Substitutions in a nanobody modelled against peptide deformylase

Target, a bacterial peptide deformylase: MKLKLVKGANQEILRTRCDEVLDFDSDLEKLVESMKKMMVKSRGVGIAAPQVDINARIFIFTKNVDREDVGNQIVEAINPVVLNVSTDTILGEEGCLSLPGVYGNVRRPLDCMVSYFNAKGEKITENLRGFDARVFLHELDHLNGVLFIDKLEDQIAM

Starting binder, a nanobody of 121 residues: QVQLQESGGGLVQPGGSLRLSCAASGRAFSNRIASWFRQAPGKEREFVAVAFGPGGETFYADSVQGRFTVSRDDAKNTVYLQMNSLKPEDTAVYYCAILGKGRVGLGDYYWGQGTQVTVSS

Co-folded model of the target and the binder:
Amino acid sequence: MKLKLVKGANQEILRTRCDEVLDFDSDLEKLVESMKKMMVKSRGVGIAAPQVDINARIFIFTKNVDREDVGNQIVEAINPVVLNVSTDTILGEEGCLSLPGVYGNVRRPLDCMVSYFNAKGEKITENLRGFDARVFLHELDHLNGVLFIDKLEDQIAM
Amino acid sequence: QVQLQESGGGLVQPGGSLRLSCAASGRAFSNRIASWFRQAPGKEREFVAVAFGPGGETFYADSVQGRFTVSRDDAKNTVYLQMNSLKPEDTAVYYCAILGKGRVGLGDYYWGQGTQVTVSS
């Protein structure tokens, strides 16, 4: 499957609330694999289906990026939901593969409890902390048509 | 903190082979996403291959699929790129990269200095 990165804040797909995945089949597995390849090719730490012009509640995120004592994990999240968030928040820099050269600081919960499915249809429930929580929430926003530029507390632009 | 050193580049005839090495210092390389990129004169740096970790998946750019193989040697904290059936269009500076800390969206990578590969008759 050949994917192409969608660029531009005004692209309709990036402003769409994406549809739930109903069928966990081999086409889904191939899509997930293609999204993982696109994320790494683009040097990203996360990528959501609308960024590759797919209307589906799927994203890929890389766990443990900010942790030097453990290895990275590339994880698909299908039909993700947030179960709970911490009251503590933290300001952190964000960018987006679909908005090249645009960066800024976004305030997000420090931790979140989440649930999602992998490509084989297995349910995962876990607590995400720090940078892992930030990536997850950023990618989840994409599935709701929300871009990080909607949540800026400041902007660091090119 | 992390230093990456590529080696193994050189001049080779079309159809030949080279094996690139990337040695890391400062952290365990084998547990991180390790990638090879290349940059030809006048072109943007482009993806070549990635290894997701020990026993993890590997992916290749379409232009090198079936000809190049990425592998790891955990004992030496080294990642390799075996390049077979080389073509003139493979001529480039090859960079090793390891995913470091980053911001959401585009990750920050540690980059090596690069090693020149020239495929010419």

The site included helical target residues around Lys37, Val40 and Phe131, strand residues such as Ile74 and Glu94, and loops bearing Arg43 and Asn72. The nanobody's binding loops, CDR1, CDR2 and CDR3, met it with help from the framework. Numbering runs sequentially along each chain, without an antibody scheme.

All structures and binding effects described here were predicted by computation, and none was measured. Each variant was compared with the parent sequence, the best design up to that point. Substitutions always refer to the binder.

1. The CDR3 substitutions p.Gly100Gln and p.Gly102Asn were together expected to hurt binding. Both glycines had grazed target Val65, and neither amide side chain found a firm partner. Binder Arg27 also lost its salt bridge to target Glu68. The parent sequence was retained.

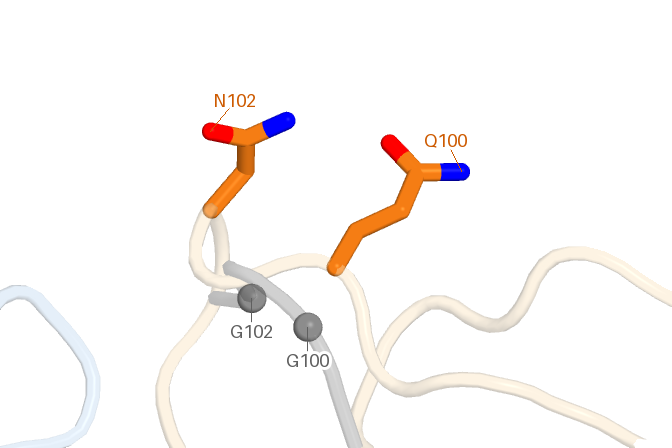
The p.Gly100Gln and p.Gly102Asn sites, with old side chains gray and new ones orange; target residues, blue in close-ups, are too distant to appear. In every panel, a dashed line is a polar contact in that particular model; the discussion ignores those that don't recur across predictions.

2. The calculation strongly disfavored p.Asn31Tyr and p.Ile33Ser in CDR1, combined with p.Phe52Trp in CDR2 and p.Tyr109Glu in CDR3. Tyrosine and tryptophan reached additional target residues, but position 31 lost its backbone hydrogen bond to target Asn72, serine gave up isoleucine's packing on target Asn72 and Ile74, and glutamate abandoned target Arg43. The added contacts apparently did not repay these losses.

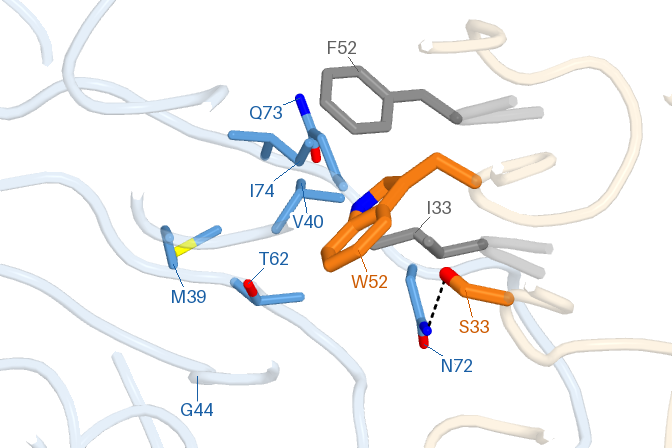
The p.Phe52Trp and p.Ile33Ser substitutions beside target Met39, Val40, Asn72 and Ile74.

3. On its own, p.Val104Tyr in CDR3 was expected to hurt greatly. Valine had nestled among target Glu94, Phe131, Arg134, Val135 and His138. Tyrosine preserved the backbone hydrogen bond to target Gly95 but packed only against Glu93, suggesting that the ring could not fit the recess that held the compact valine.

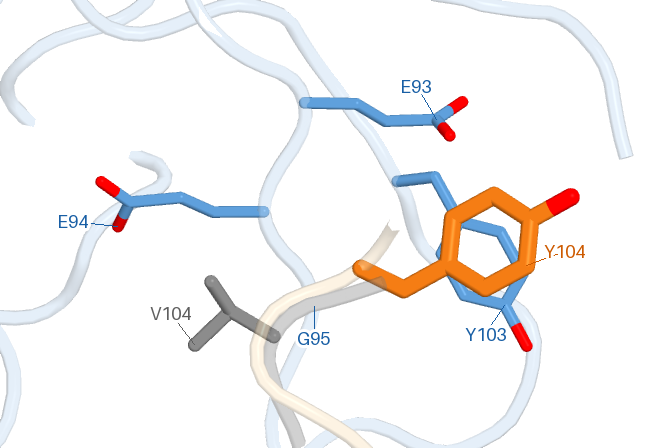
The p.Val104Tyr substitution near target Glu93, Glu94 and Gly95, with the old binder overlaid on the new pose.

4. With p.Ile33Val in CDR1, predicted binding was essentially unchanged. The shorter side chain no longer reached target Ile74, but both the packing and the backbone hydrogen bond with target Asn72 survived. A slightly smaller branched residue thus seemed tolerable, although the parent sequence kept isoleucine.

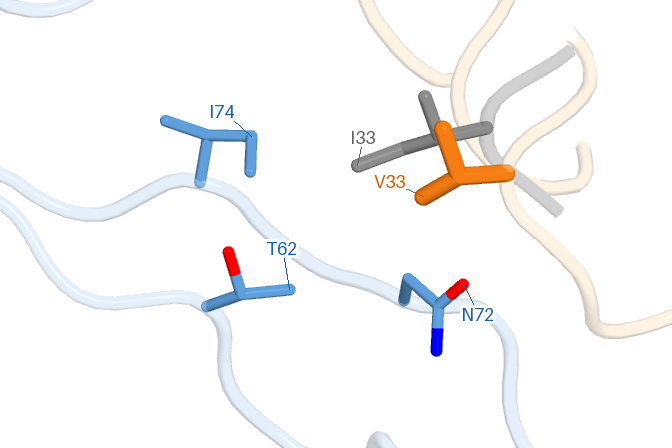
The p.Ile33Val substitution beside target Thr62, Asn72 and Ile74.

5. A variant carrying p.Ile33Phe, p.Leu99Tyr, p.Val104Ile and p.Leu106Phe was heavily disfavored by the calculation. The original residues had lain at the interface, from target Asn72 to Arg43 and His138, and every replacement was bulkier. Crowding was plausible, but the binder could not be placed reliably, so contacts offered no explanation.

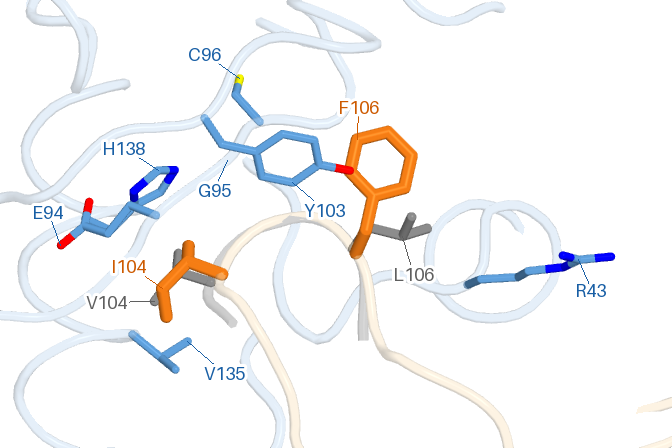
The p.Val104Ile and p.Leu106Phe substitutions with target Arg43, Glu94, Val135 and His138.

6. The CDR2 substitution p.Glu57Asp was expected neither to help nor to hurt. Glutamate had only brushed target Lys36, and the shorter aspartate held no lasting contact, so little was at stake. Glutamate stayed.

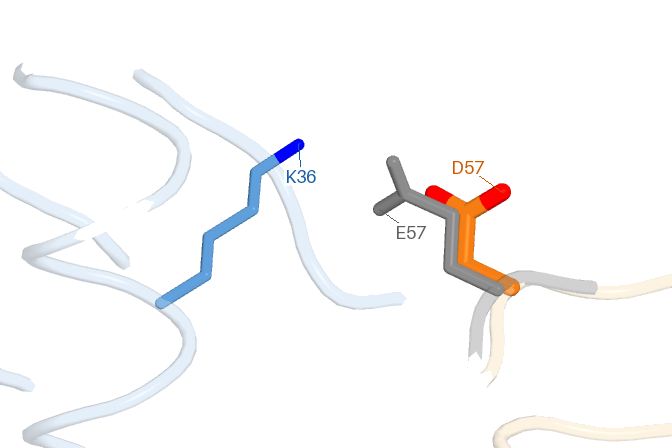
The p.Glu57Asp substitution near target Lys36.

7. Pairing p.Asn31Ser with p.Leu99Thr was expected to hurt severely. Asparagine had made a backbone hydrogen bond to target Asn72, while leucine, in CDR3, had lightly touched target Val45, Thr62, Val65 and Asn72. No dependable pose emerged, leaving the cause unresolved.

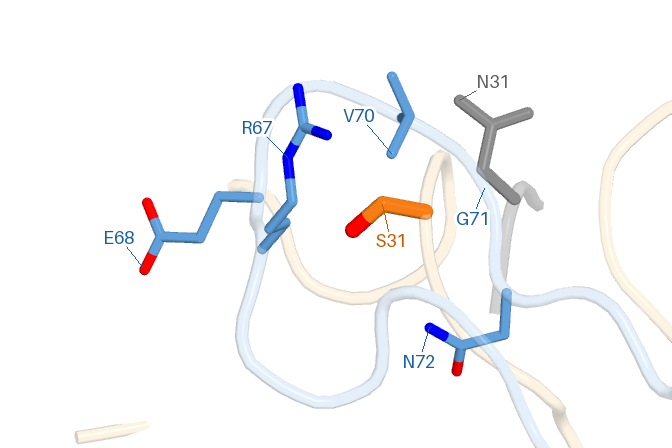
The p.Asn31Ser substitution near target Glu68, Val70 and Asn72.

8. Taken together, p.Arg27Leu, p.Phe52Trp, p.Phe59Tyr and p.Gly102Glu were disfavored by the calculation. Leucine in CDR1 could not reproduce arginine's salt bridge to target Glu68, and tyrosine in CDR2 lost phenylalanine's contact with target Lys36. Tryptophan and glutamate gained no new partners. The framework's polar links to target Lys37 also disappeared, so several losses may have contributed.

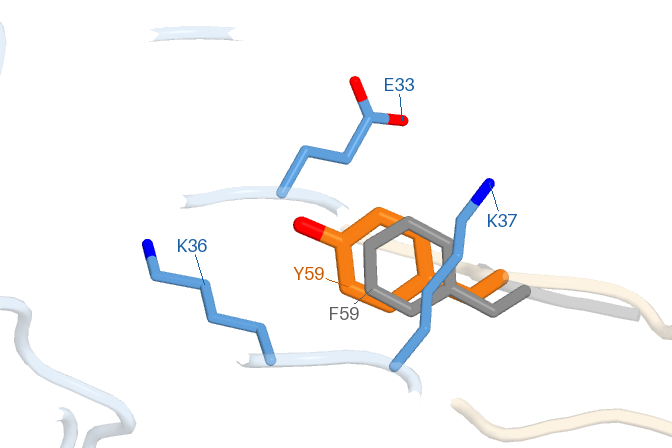
The p.Phe59Tyr substitution against target Glu33, Lys36 and Lys37.

9. The CDR2 substitution p.Pro54Gly was expected to help. Neither residue made steady contact with the target, but nearby binder Glu57 gained a salt bridge to target Lys36. Proline restricts the backbone whereas glycine frees it, so the loop may have settled into a better position. This variant became the parent sequence.

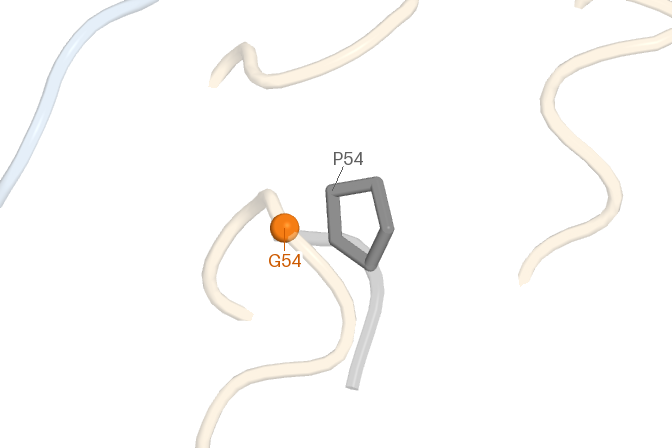
The p.Pro54Gly substitution, with the old binder overlaid on the new pose and no target residue near enough to draw.

10. The combination of p.Arg32Ile, p.Ser35Arg, p.Arg103Leu and p.Tyr109Val was strongly disfavored by the calculation. In the parent sequence, binder Arg32 had hydrogen-bonded to the backbone of target Arg67, and binder Arg103 had formed a salt bridge with target Glu93. Aliphatic side chains can do neither. The variant also shrank a partner of target Arg43 and added bulk near target Val40, but its pose was too uncertain to identify a cause.

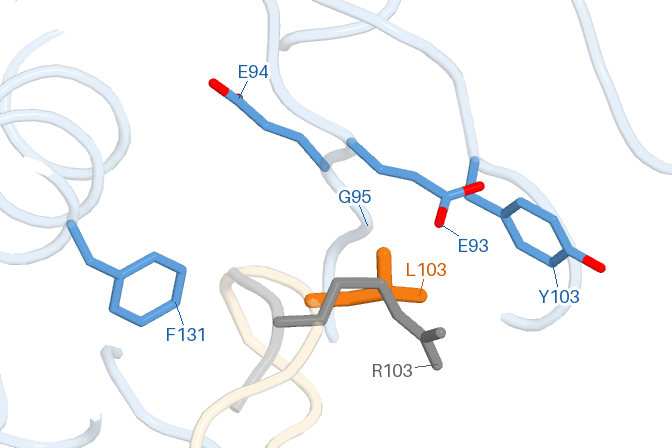
The p.Arg103Leu substitution near target Glu93, Glu94 and Tyr103.

11. In CDR3, p.Val104Ser with p.Gly105Leu was expected to hurt. Serine lost valine's packing and its backbone hydrogen bond to target Gly95. Leucine kept glycine's backbone bond to target Val45 and took over much of the vacated surface, including target Phe131, Val135 and His138, evidently without fully compensating.

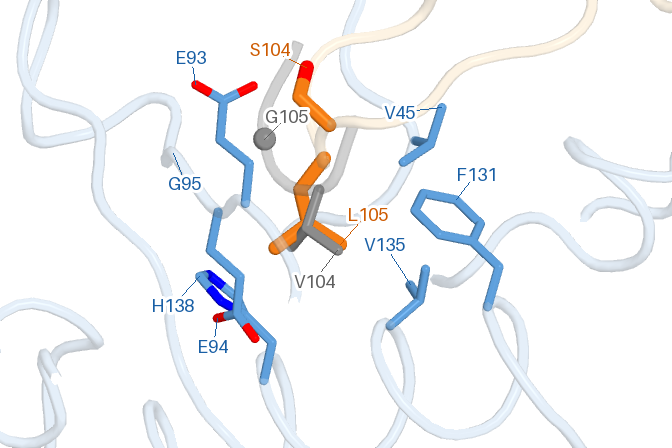
The p.Val104Ser and p.Gly105Leu substitutions among target Val45, Glu94, Phe131 and His138.

12. The calculation weighed heavily against p.Val104Ser with p.Gly107Tyr. Serine again left the recess. Tyrosine lay against target Val65, Asp66 and Phe131, and the backbone bonds from binder positions 105 and 107 to target Val45 and Arg43 were lost. CDR3 appeared to have slipped out of register.

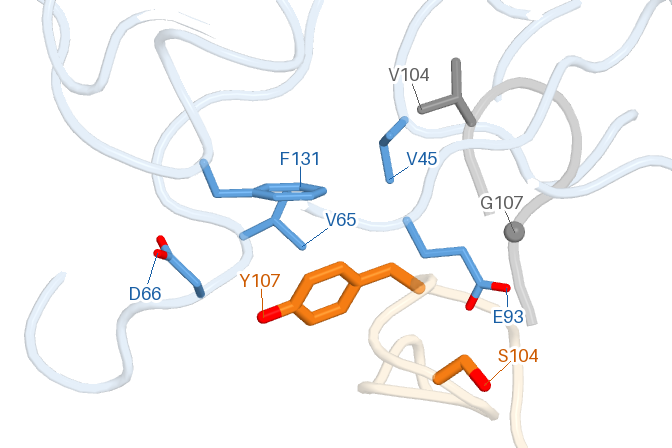
The p.Val104Ser and p.Gly107Tyr substitutions near target Val65, Asp66, Glu93 and Phe131, with the old binder overlaid on the new pose.

13. Combining p.Val104Ser with p.Leu106Arg was disfavored by the calculation. Serine kept the backbone bond to target Gly95 and hydrogen-bonded to His138, but lacked valine's hydrophobic contacts with Phe131 and Val135. Arginine packed against target Leu97, whereas leucine had rested on Arg43.

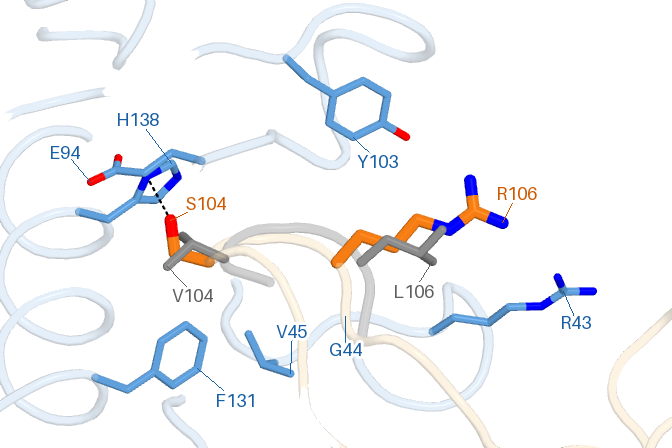
The p.Val104Ser and p.Leu106Arg substitutions with target Arg43, Glu94 and His138.

14. Alone, p.Val104Ser was expected to hurt greatly. Serine remained in the recess and added hydrogen bonds to target His138 and the Glu93 backbone, but lost contact with Phe131. These bonds apparently could not replace valine's nonpolar bulk. The milder losses in variants 11 and 13 suggested that their second substitutions had partly offset the damage.

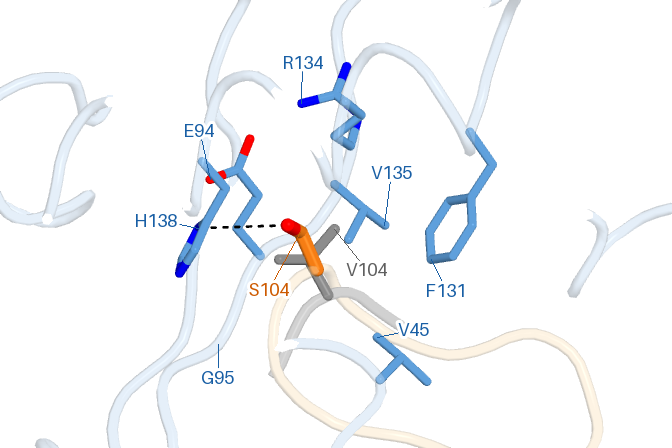
The p.Val104Ser substitution among target Glu94, Gly95, Phe131 and His138.

15. The CDR3 pair p.Gly105Leu and p.Gly107Tyr was favored by the calculation. Both positions kept their backbone bonds, to target Val45 and Arg43 respectively. Leucine packed against target Glu94, Phe131, Arg134 and His138, partly taking over from binder Val104. Tyrosine lay along target Arg43, Gly44 and Val45 and hydrogen-bonded to Thr62. The side chains probably filled space that glycine had left empty. Each had earlier accompanied serine at 104, which had perhaps masked their value. Both entered the parent sequence.

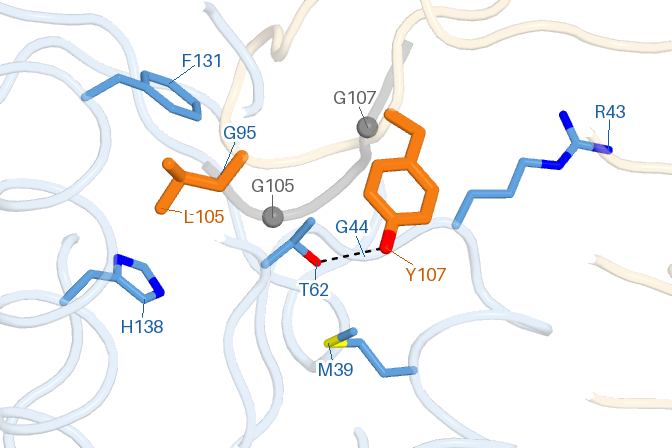
The p.Gly105Leu and p.Gly107Tyr substitutions with target Arg43, Thr62, Phe131 and His138.

16. Introducing p.Gly102Ala and p.Leu106Arg was expected to hurt markedly. Position 102 lost a backbone hydrogen bond to target Asp66, and CDR1 lost bonds to the target backbone at Val65, Arg67 and Asn72. The new arginine reached target Leu97 but sat close to the like charge of target Arg43. Repulsion may have contributed in this pose, although the same substitution had softened a loss in variant 13.

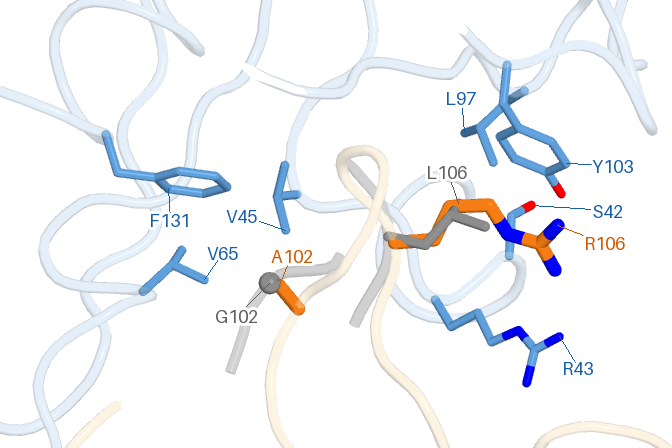
The p.Leu106Arg and p.Gly102Ala substitutions near target Arg43, Val65, Leu97 and Phe131.

17. The calculation favored the set p.Asn31Gly, p.Gly55Asp, p.Lys101Gly and p.Gly102Ala. Position 31 shed its packing on target Val70 and Gly71 but kept the backbone bond to Asn72, to which binder Gly54 now also bonded. In CDR2, previously unengaged position 55 packed on target Gln73 and hydrogen-bonded to the Ile74 backbone. Removing lysine cost only a glancing contact, and alanine traded the bond to target Asp66 for packing on Phe131. No single substitution could be credited, and all four were carried forward.

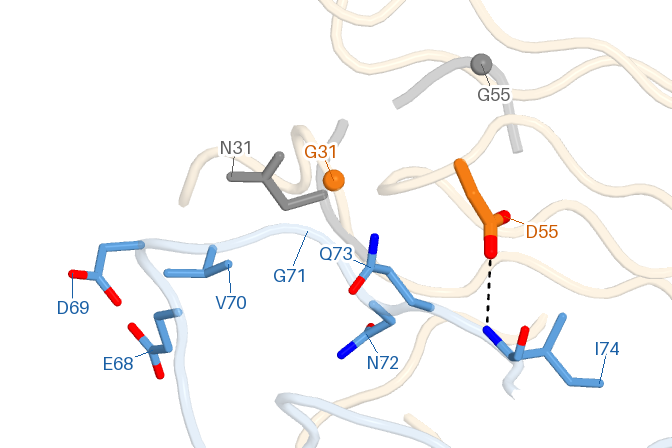
The p.Asn31Gly and p.Gly55Asp substitutions along target Val70, Asn72, Gln73 and Ile74.

18. Together, p.Asp55Trp and p.Gly101Trp were expected to hurt substantially. Aspartate's hydrogen bond to target Ile74 vanished, and the large rings merely skimmed target Gln73 and Glu68. Binder Arg32 also lost its bonds to the target backbone. The added bulk seemed to disturb polar contacts while burying little surface.

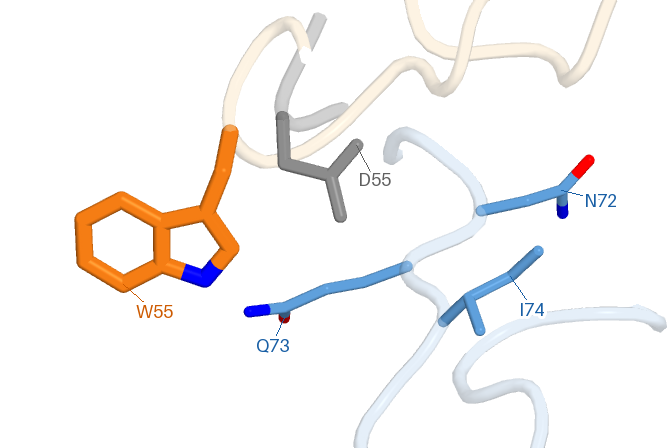
The p.Asp55Trp substitution beside target Asn72, Gln73 and Ile74.

Variant 17 was the best design overall, with a confidently modelled interface, and the calculation favored it by a wide margin over the start. It carried p.Asn31Gly, p.Pro54Gly, p.Gly55Asp, p.Lys101Gly, p.Gly102Ala, p.Gly105Leu and p.Gly107Tyr.

Final binder: QVQLQESGGGLVQPGGSLRLSCAASGRAFSGRIASWFRQAPGKEREFVAVAFGGDGETFYADSVQGRFTVSRDDAKNTVYLQMNSLKPEDTAVYYCAILGGARVLLYDYYWGQGTQVTVSS

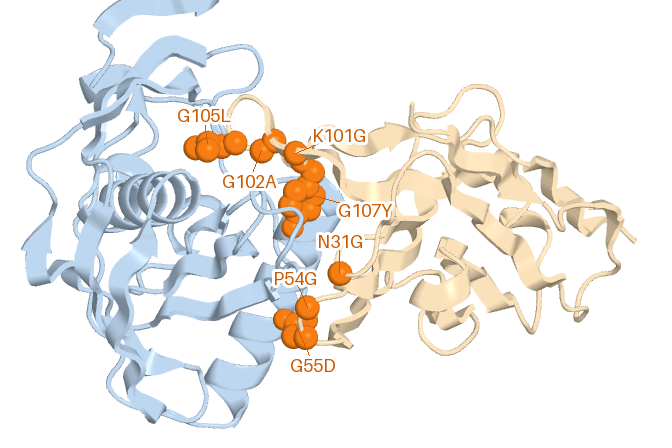
The final complex, with the target pale blue, the binder pale orange and side chains that differ from the start shown as orange spheres.

For this target, the predictions favored a CDR3 held by backbone hydrogen bonds to target Arg43, Val45 and Gly95. They preferred compact, nonpolar valine at binder position 104, together with leucine at 105 against target Phe131 and His138 and tyrosine at 107 reaching target Thr62. In CDR2 they favored flexible glycine at 54 and, as part of a set, a short hydrogen-bonding aspartate at 55 beside the target's Asn72 to Ile74 stretch.

The favored design also kept binder Arg27 and Arg32 for polar contacts with the target loop around Glu68, a branched aliphatic residue at 33, aromatic residues at 52 and 59 over target Ile74, and others at 37, 109 and 111 around target Arg43. The clearest things to avoid were serine and tyrosine at 104. On evidence from combined substitutions only, the predictions also argued against removing the CDR1 arginines, replacing Leu99, placing arginine at 106 beside target Arg43, and adding tryptophans at 55 and 101.